# Mutating a minibinder against gamma-tocopherol methyltransferase

A tryptophan on a helix of gamma-tocopherol methyltransferase, from Pentapetalae, was the landmark of this site, with hydrophobic surface beside it and lysines around the edges. Every structure and every effect on binding described here was predicted by computer, and none was measured.

Target: MESGEHMPDKEKFVGELARVAAPGGTIILVTWCHRDLSPSQESLLPEEKELLNKICKAFYLPAWCSTADYVKLLQSNSLQDIKSADWSENVAPFWPAVIISALTWKGCTSVLRSGWKTIKAALAMPLMIEGYKKGLIKFAIITCRKPE

Starting binder, 89 residues: QPQVLFFGENGNFYESESGRRLLRLFSRLLDVADDLERRGIKDPRLIAKAGAIVMFLQELAASPEGPSEESIREAERMLEEFIREARRA

In silico complex, binder last:
Amino acid sequence: MESGEHMPDKEKFVGELARVAAPGGTIILVTWCHRDLSPSQESLLPEEKELLNKICKAFYLPAWCSTADYVKLLQSNSLQDIKSADWSENVAPFWPAVIISALTWKGCTSVLRSGWKTIKAALAMPLMIEGYKKGLIKFAIITCRKPE
Amino acid sequence: QPQVLFFGENGNFYESESGRRLLRLFSRLLDVADDLERRGIKDPRLIAKAGAIVMFLQELAASPEGPSEESIREAERMLEEFIREARRA
Repeated sequence: MESGEHMPDKEKFVGELARVAAPGGTIILVTWCHRDLSPSQESLLPEEKELLNKICKAFYLPAWCSTADYVKLLQSNSLQDIKSADWSENVAPFWPAVIISALTWKGCTSVLRSGWKTIKAALAMPLMIEGYKKGLIKFAIITCRKPE
Repeated sequence: QPQVLFFGENGNFYESESGRRLLRLFSRLLDVADDLERRGIKDPRLIAKAGAIVMFLQELAASPEGPSEESIREAERMLEEFIREARRA
């Protein structure tokens, strides 16, 4: 199981997955993605880009791509039987509990020891909830198979 | 039985005036915290104050009927003072 949101060059990341997989093997990719673009769009809306940028900076992540972008990359690496599932509804209810737990499980001393990382994560969580509810943020599971 | 974290009809708090004001406060404080981190500021008083503001904002966001105008204005005052303090850091 590989997590794509930490890789800044998605083309290189997918190329390496395809290279190291065993022939006939299954690749499972679990990652945050942004929504797919409609056929009339060349890019996300400016406000969507701003929201994603703030979230990525708060979690120290490079820019995300869409699920469709990953599918195209997998296809260009000759991977087969590509299937994707959107698990956003499965994880979105979890975020409110995570925010409450983070504050109740961390004392003042833990916040001070963690520094700005904890503060930024707590501040970004409402933005994550907003992104899920607007349909901007997706939690994707993508499977495919390497040819024999 | 998820806890109510954000107010608004069907959880669409971002469509209300109060919800948009709260999101802006979260976003602005995030920018300030990110700036302080990039500048290498590790003052525990500033970190503790930021944490207190986060907790206050979360209480406002959890209000079933939405936060009062006075409570939003208090959050705005707290953030503006914090921003001034952060600039002097």

That tryptophan, target W116, was surrounded by binder A33, L36 and E37 from helix 1 and L46, I47 and A50 from helix 2. Binder F26, L29, L30 and V54 gathered around target L123, while D31, D34 and E37 formed salt bridges with target lysines. Each round mutated the best design so far, called the reference, beginning with the starting binder. Mutations always refer to the binder.

## Round 1: E37V and A50W

With E37V in helix 1 and A50W in helix 2, the design was predicted to bind far worse, and no reliable complex emerged. E37 had hydrogen-bonded to target Y60, rested against W116 and paired with K120. Valine can make neither polar interaction, and tryptophan may have been too bulky for the spot A50 occupied against target W116 and I119.

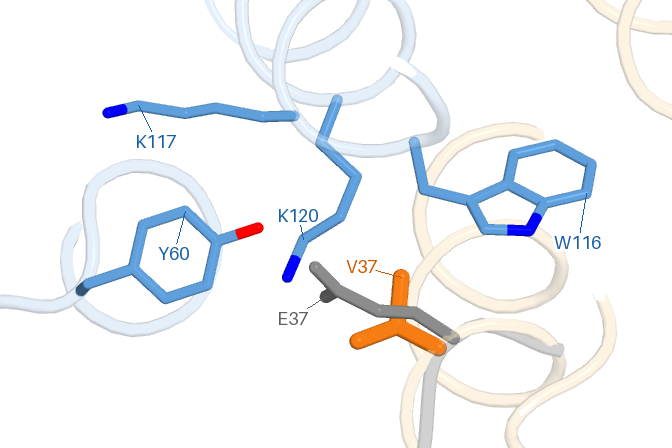
E37V overlaid on the earlier pose near target Y60, W116 and K120, with the old side chain gray, the new one orange and target residues blue. Throughout, dashed lines are the polar contacts of just the one model drawn; the text counts only contacts that most of the models share.

## Round 2: Q3P, V4A and K42E

The loop mutations Q3P, V4A and K42E gave a design predicted to bind better, and it became the reference. Q3 had grazed target P96, whereas P3 lay against I100. Position 4 stayed off the target, and E42 newly brushed W116. Proline may have stiffened the binder's tail, and glutamate may have suited the lysine-rich site, but neither was tested alone.

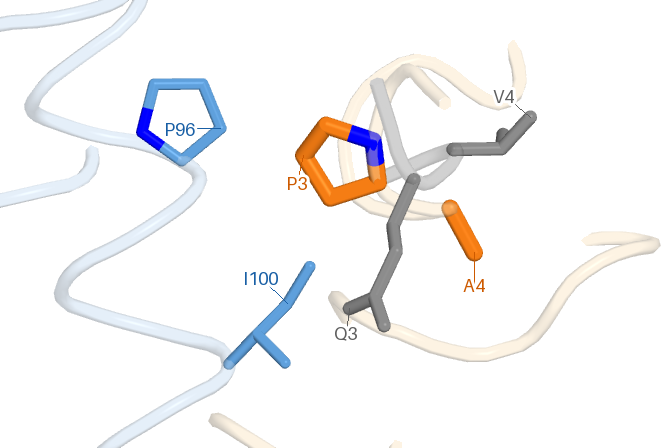
Q3P and V4A with target P96 and I100.

## Round 3: L23G, A33L and E42D

Combining L23G and A33L in helix 1 with the loop mutation E42D made predicted binding far worse, leaving no trustworthy model. L23 had covered target P126 and E130, A33 had sat against W116, and E42 had only skimmed it. Glycine removes a side chain and tends to destabilize helices, while leucine at 33 may have crowded the tryptophan.

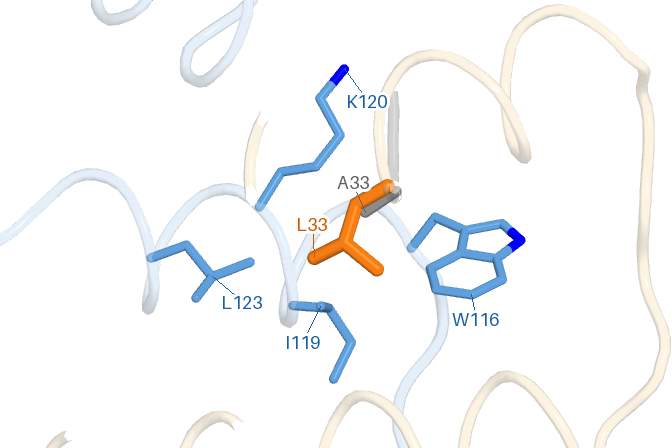
A33L overlaid on the earlier pose, beside target W116, I119, K120 and L123.

## Round 4: F13Y, D34E and E37H

F13Y in a loop, with D34E and E37H in helix 1, was predicted to bind worse. Y13 added target K133 to the contacts with I129 and E130, and E34 kept the K120 salt bridge while reaching K57. H37 still met target W116 and hydrogen-bonded to K120, but lost Y60 and the salt bridge. A mostly neutral histidine was plausibly a poor substitute for a carboxylate there.

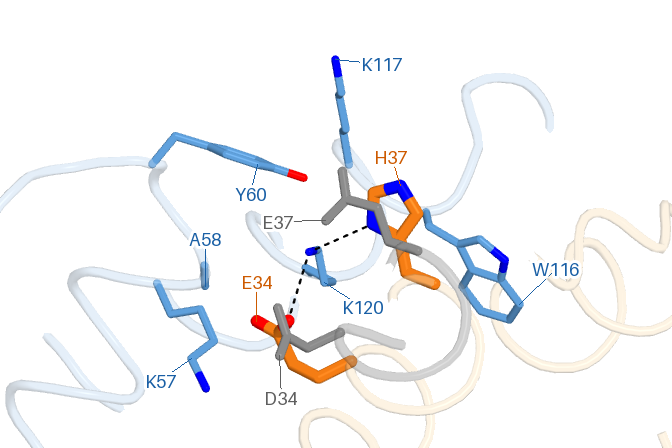
E37H and D34E near target K57, Y60, W116 and K120.

## Round 5: S27N, L29T and V54I

Predicted binding was worse after S27N and L29T in helix 1 and V54I in helix 2. N27 still hydrogen-bonded to target K54, now involving backbone too, and T29 stayed on L123. I54 spread from target L123 to L103, I119 and A122. The added contacts did not explain the result, though threonine's weaker helix preference and two loosened contacts, binder F13 with target I129 and Y14 with K134, may have mattered.

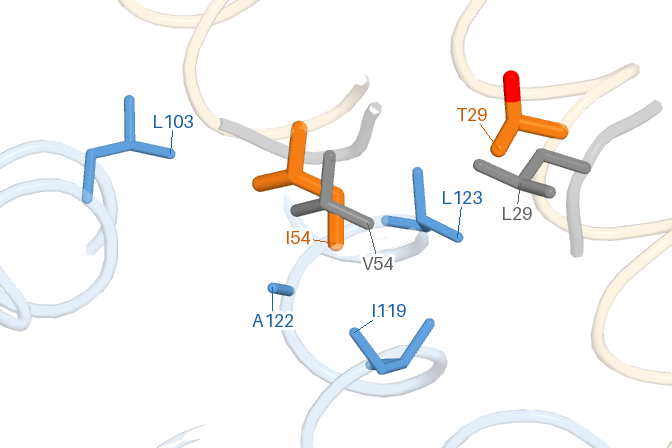
V54I and L29T with target L103, I119, A122 and L123.

## Round 6: Y14Q and A52V

The variant carrying Y14Q in a loop and A52V in helix 2 was predicted to bind worse. Y14 had spanned target E130, K133 and K134, but glutamine retained only K133. Position 52 remained at the fringe of target L112. The likelier cost was the ring, which offers a broad face to the aliphatic stems of charged side chains.

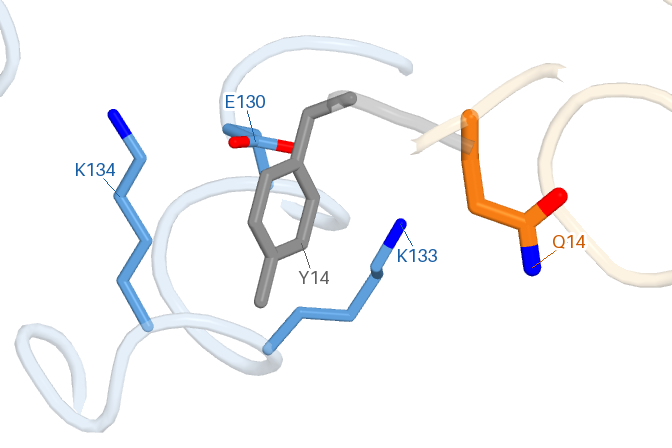
Y14Q beside target E130, K133 and K134.

## Round 7: F13M, F26M and I41Q

F13M and I41Q in loops, together with F26M in helix 1, left the design predicted to bind worse. M13 gave up target I129 and E130 for a glancing contact with P126. M26 preserved contact with target L123 and P126, and Q41 kept the backbone hydrogen bond to W116. Flexible methionines may have covered this surface less well than rigid rings.

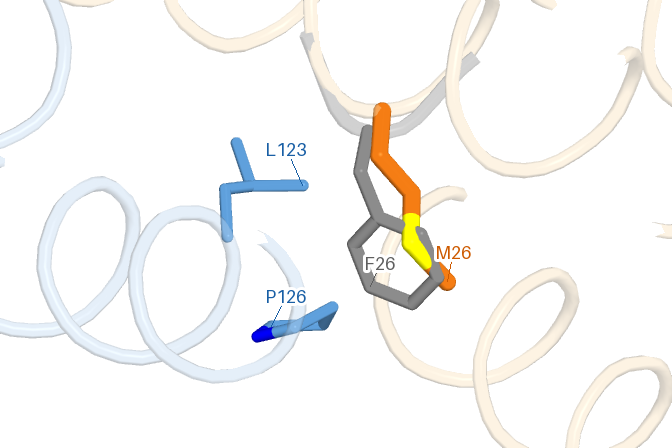
F26M next to target L123 and P126.

## Round 8: P3V and M55F

For P3V in the N-terminal loop and M55F in helix 2, the prediction was worse binding. V3 left target I100 and only grazed A97. F55 kept target C108 but exchanged L112 for V111, perhaps because a ring could not follow the surface as methionine had. Binder L23 also lost target E130, and L30 lost K54.

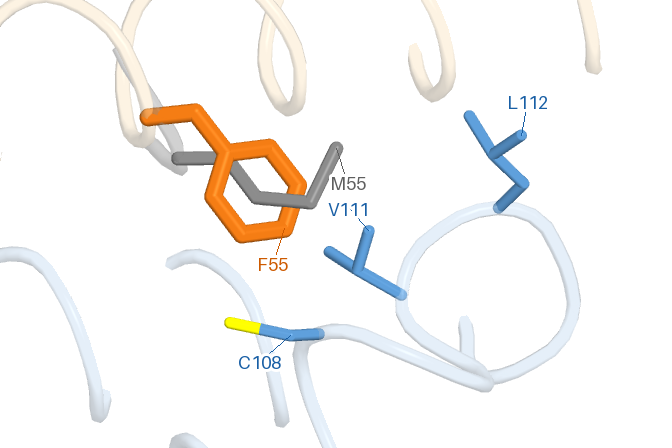
M55F with target C108, V111 and L112.

## Round 9: L29M and E42D

L29M in helix 1 and E42D in the following loop were predicted to leave binding about the same, so the reference stayed. M29 met target L123 as leucine had, and D42 skimmed W116 as glutamate had. Both preserved the original chemistry, which suggested that E42D had not been the main trouble in round 3.

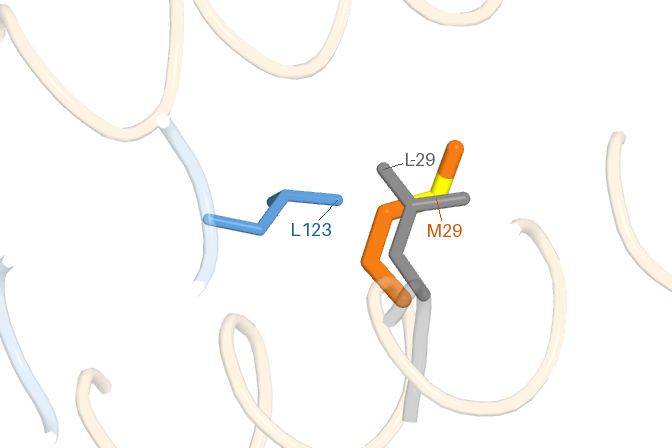
L29M beside target L123.

## Round 10: F26A and A50L

Pairing F26A in helix 1 with A50L in helix 2 produced a design predicted to bind far worse, with no dependable placement on the target. Alanine removed the ring that had covered target L123 and P126, while leucine put a branched side chain where A50 had met W116. A cavity, crowding or both could have been responsible.

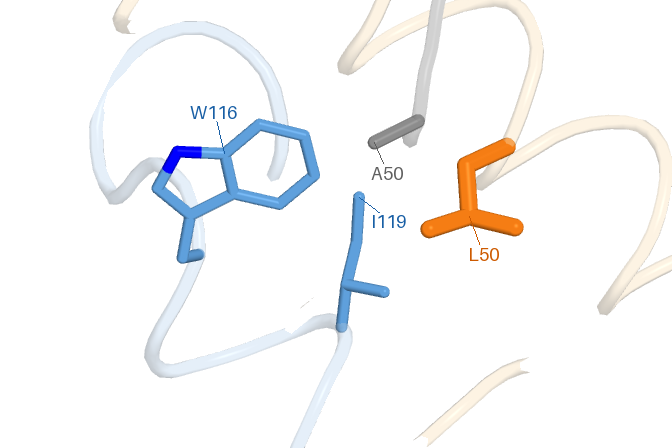
A50L with target W116 and I119.

## Round 11: L30M and G51L

L30M in helix 1 plus G51L in helix 2 was predicted to bind far worse, and the complex could not be modelled with confidence. L30 had nestled among target K54, A58, K120 and L123. G51 had lain just within reach of V111, L112 and I119, where leucine may not have fitted. That was the more drastic change, but its effect was not isolated.

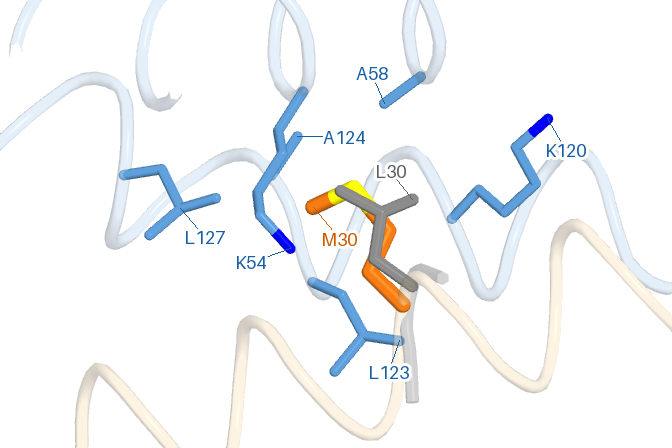
L30M among target K54, A58, K120 and L123.

## Round 12: V54T and Q58Y

With V54T and Q58Y, both in helix 2, the design was predicted to bind better and became the reference. T54, similar in shape to valine, stayed against target L123. Q58 had met only L103, whereas tyrosine covered I99, L103, A122 and P126 and hydrogen-bonded to the A122 backbone. Filling this hydrophobic patch with a ring was the likeliest source of the gain.

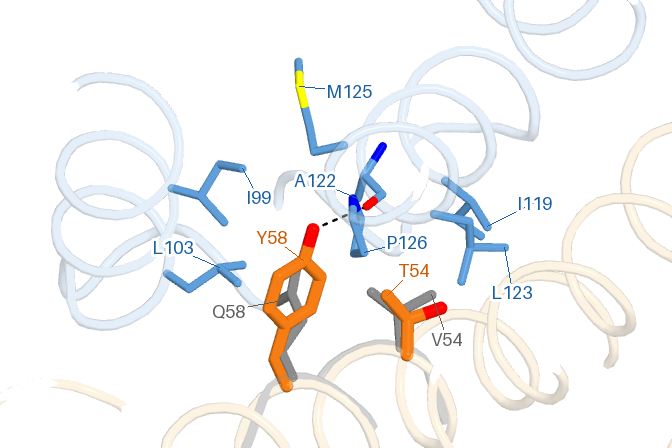
Q58Y and V54T with target I99, L103, A122, L123 and P126.

## Round 13: D34Q and E37M

The helix 1 mutations D34Q and E37M were predicted to make binding worse. Q34 still touched target K120 and hydrogen-bonded to the K54 backbone. M37 lay against Y60, W116 and K120 without the Y60 hydrogen bond. Both salt bridges to K120 were gone, and nonpolar contact apparently did not compensate.

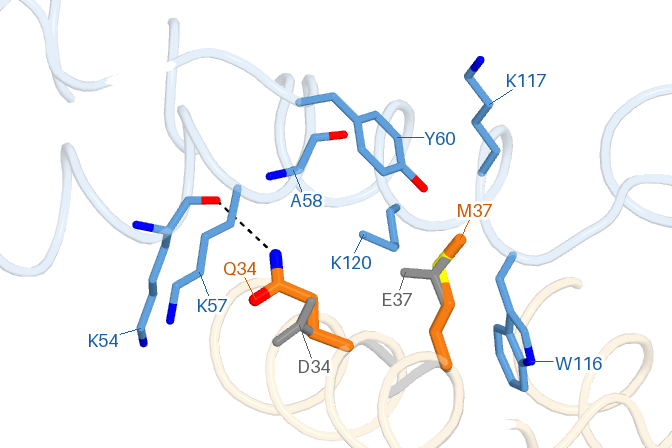
E37M and D34Q near target K54, Y60, W116 and K120.

## Round 14: P3K, L23M and I47Y

After P3K in the tail, L23M in helix 1 and I47Y in helix 2, predicted binding was essentially unchanged, and the reference was retained. K3 lost target I100, while M23 added L127 to P126 and E130. Y47 kept target R113, G115 and W116 and added S114 and I119. Gains and losses may have cancelled, or these positions may simply have been tolerant.

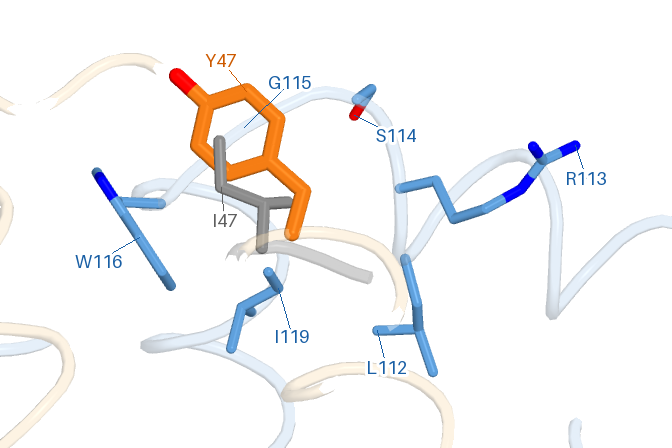
I47Y alongside target R113, S114, G115, W116 and I119.

## Round 15: L30N and E42F

A design with L30N in helix 1 and E42F in the loop was predicted to bind worse. L30 had contacted target A58, K120, L123 and A124. Asparagine kept L123 and hydrogen-bonded to the K120 backbone, probably a poor trade for leucine's hydrophobic coverage. F42 made firmer contact with target W116 than glutamate had, but binder I47 and A48 lost target R113.

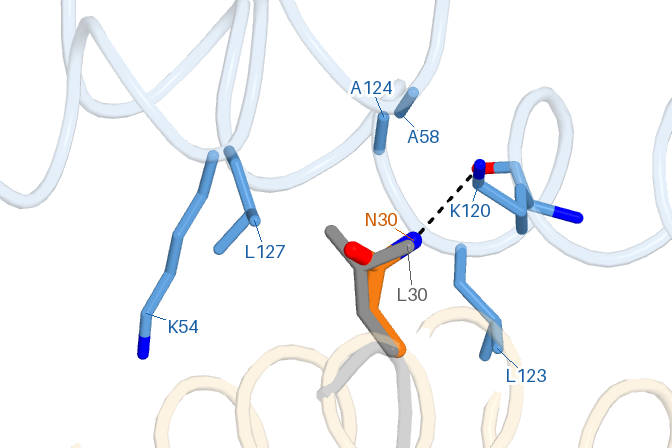
L30N among target A58, K120, L123 and A124.

## Round 16: G11V, D34Q and A50M

G11V in a loop, D34Q in helix 1 and A50M in helix 2 made no clear difference to predicted binding and were not kept. V11 lost a marginal contact with target K133. Q34 traded the K120 salt bridge for a hydrogen bond to the A58 backbone and contact with K57. M50 met target W116 and I119 as alanine had, so a flexible, unbranched chain could apparently fit. The tolerance of D34Q here pointed toward E37M as the costlier mutation in round 13.

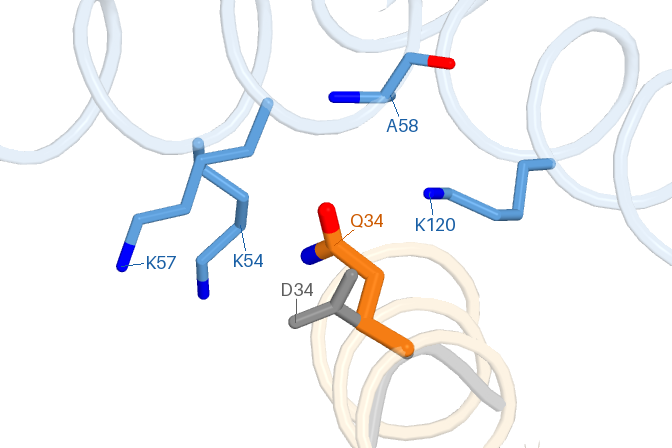
D34Q with target K54, K57, A58 and K120.

## Round 17: D31A and Y58F

With D31A in helix 1 and Y58F in helix 2, the design was predicted to bind about as well as the reference, which stayed in place. A31 lost the salt bridge to target K54. F58 lost the hydrogen bond to A122 but still covered I99, L103, A122 and P126. Neither polar interaction appeared essential, perhaps because water competes for such partners.

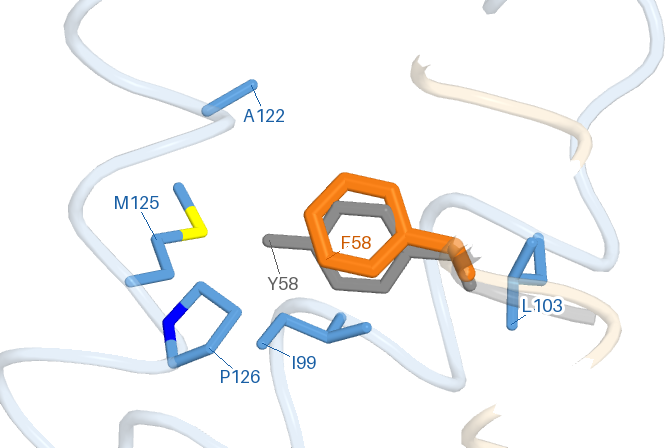
Y58F with target I99, L103, A122 and P126.

## Round 18: L57M and Y58F

L57M and Y58F, neighbors in helix 2, yielded a design predicted to bind better, which became the reference. L57 had made no lasting target contact, while M57 just reached L123. F58 again covered the patch without the hydrogen bond, and binder M55 and E59 gained contact with target L103. The helix may have settled more snugly, although neither mutation was tested alone.

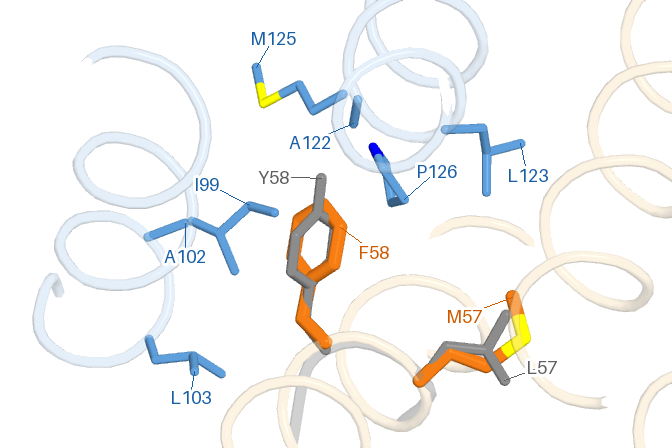
Y58F and L57M near target I99, L103, A122, L123 and P126.

## Round 19: F6M and I47V

Predicted binding held level with F6M in a loop and I47V in helix 2, and neither was kept. M6 lost target I129, and binder F13 came away from I129, E130 and K133, suggesting that these loop contacts were dispensable here. V47 retained target R113, G115 and W116, so the smaller side chain seemed sufficient.

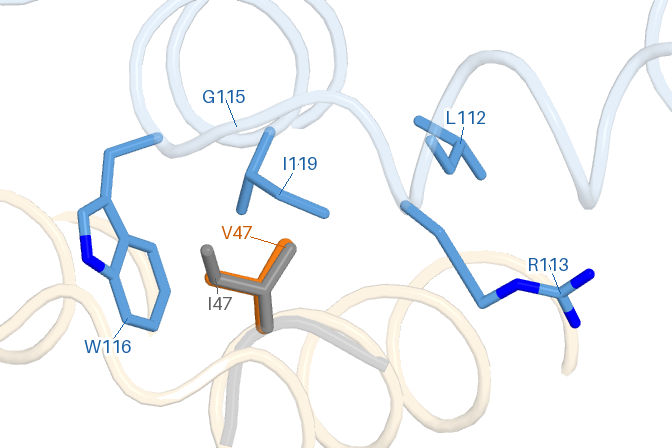
I47V beside target R113, G115 and W116.

## The final design

The best design came from round 18 and differed from the start by Q3P, V4A, K42E, V54T, L57M and Q58F. It was predicted to bind far better than the starting binder, and its interface was modelled with confidence.

Final binder: QPPALFFGENGNFYESESGRRLLRLFSRLLDVADDLERRGIEDPRLIAKAGAITMFMFELAASPEGPSEESIREAERMLEEFIREARRA

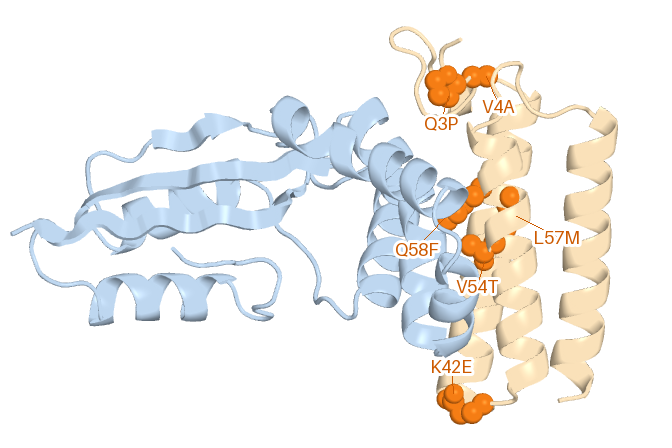
The final complex, with the target pale blue, the binder pale orange and side chains that differ from the start as orange spheres.

## What the target wanted

The predictions favored hydrophobic coverage from both helices: binder F26 and L30 around target L123, and an aromatic ring at 58 over target I99, L103, A122 and P126. Around target W116, they favored alanine at 33 and at 50, where methionine was also tolerated. Among the polar contacts, binder E37, linking target Y60 and K120, looked most worth keeping, while the D31 and D34 salt bridges each seemed expendable. Binder Y14 was favored against target K133 and K134, and position 47 accepted valine, isoleucine or tyrosine.

The predictions argued against stripping the side chains at 23 or 26, making 30 polar, removing the carboxylate at 37, or placing branched or aromatic bulk at 33, 50 or 51. Because mutations came in groups, these preferences remained inferences. Extra contacts alone often brought no predicted gain, and the favored designs extended hydrophobic coverage while preserving the fit around W116.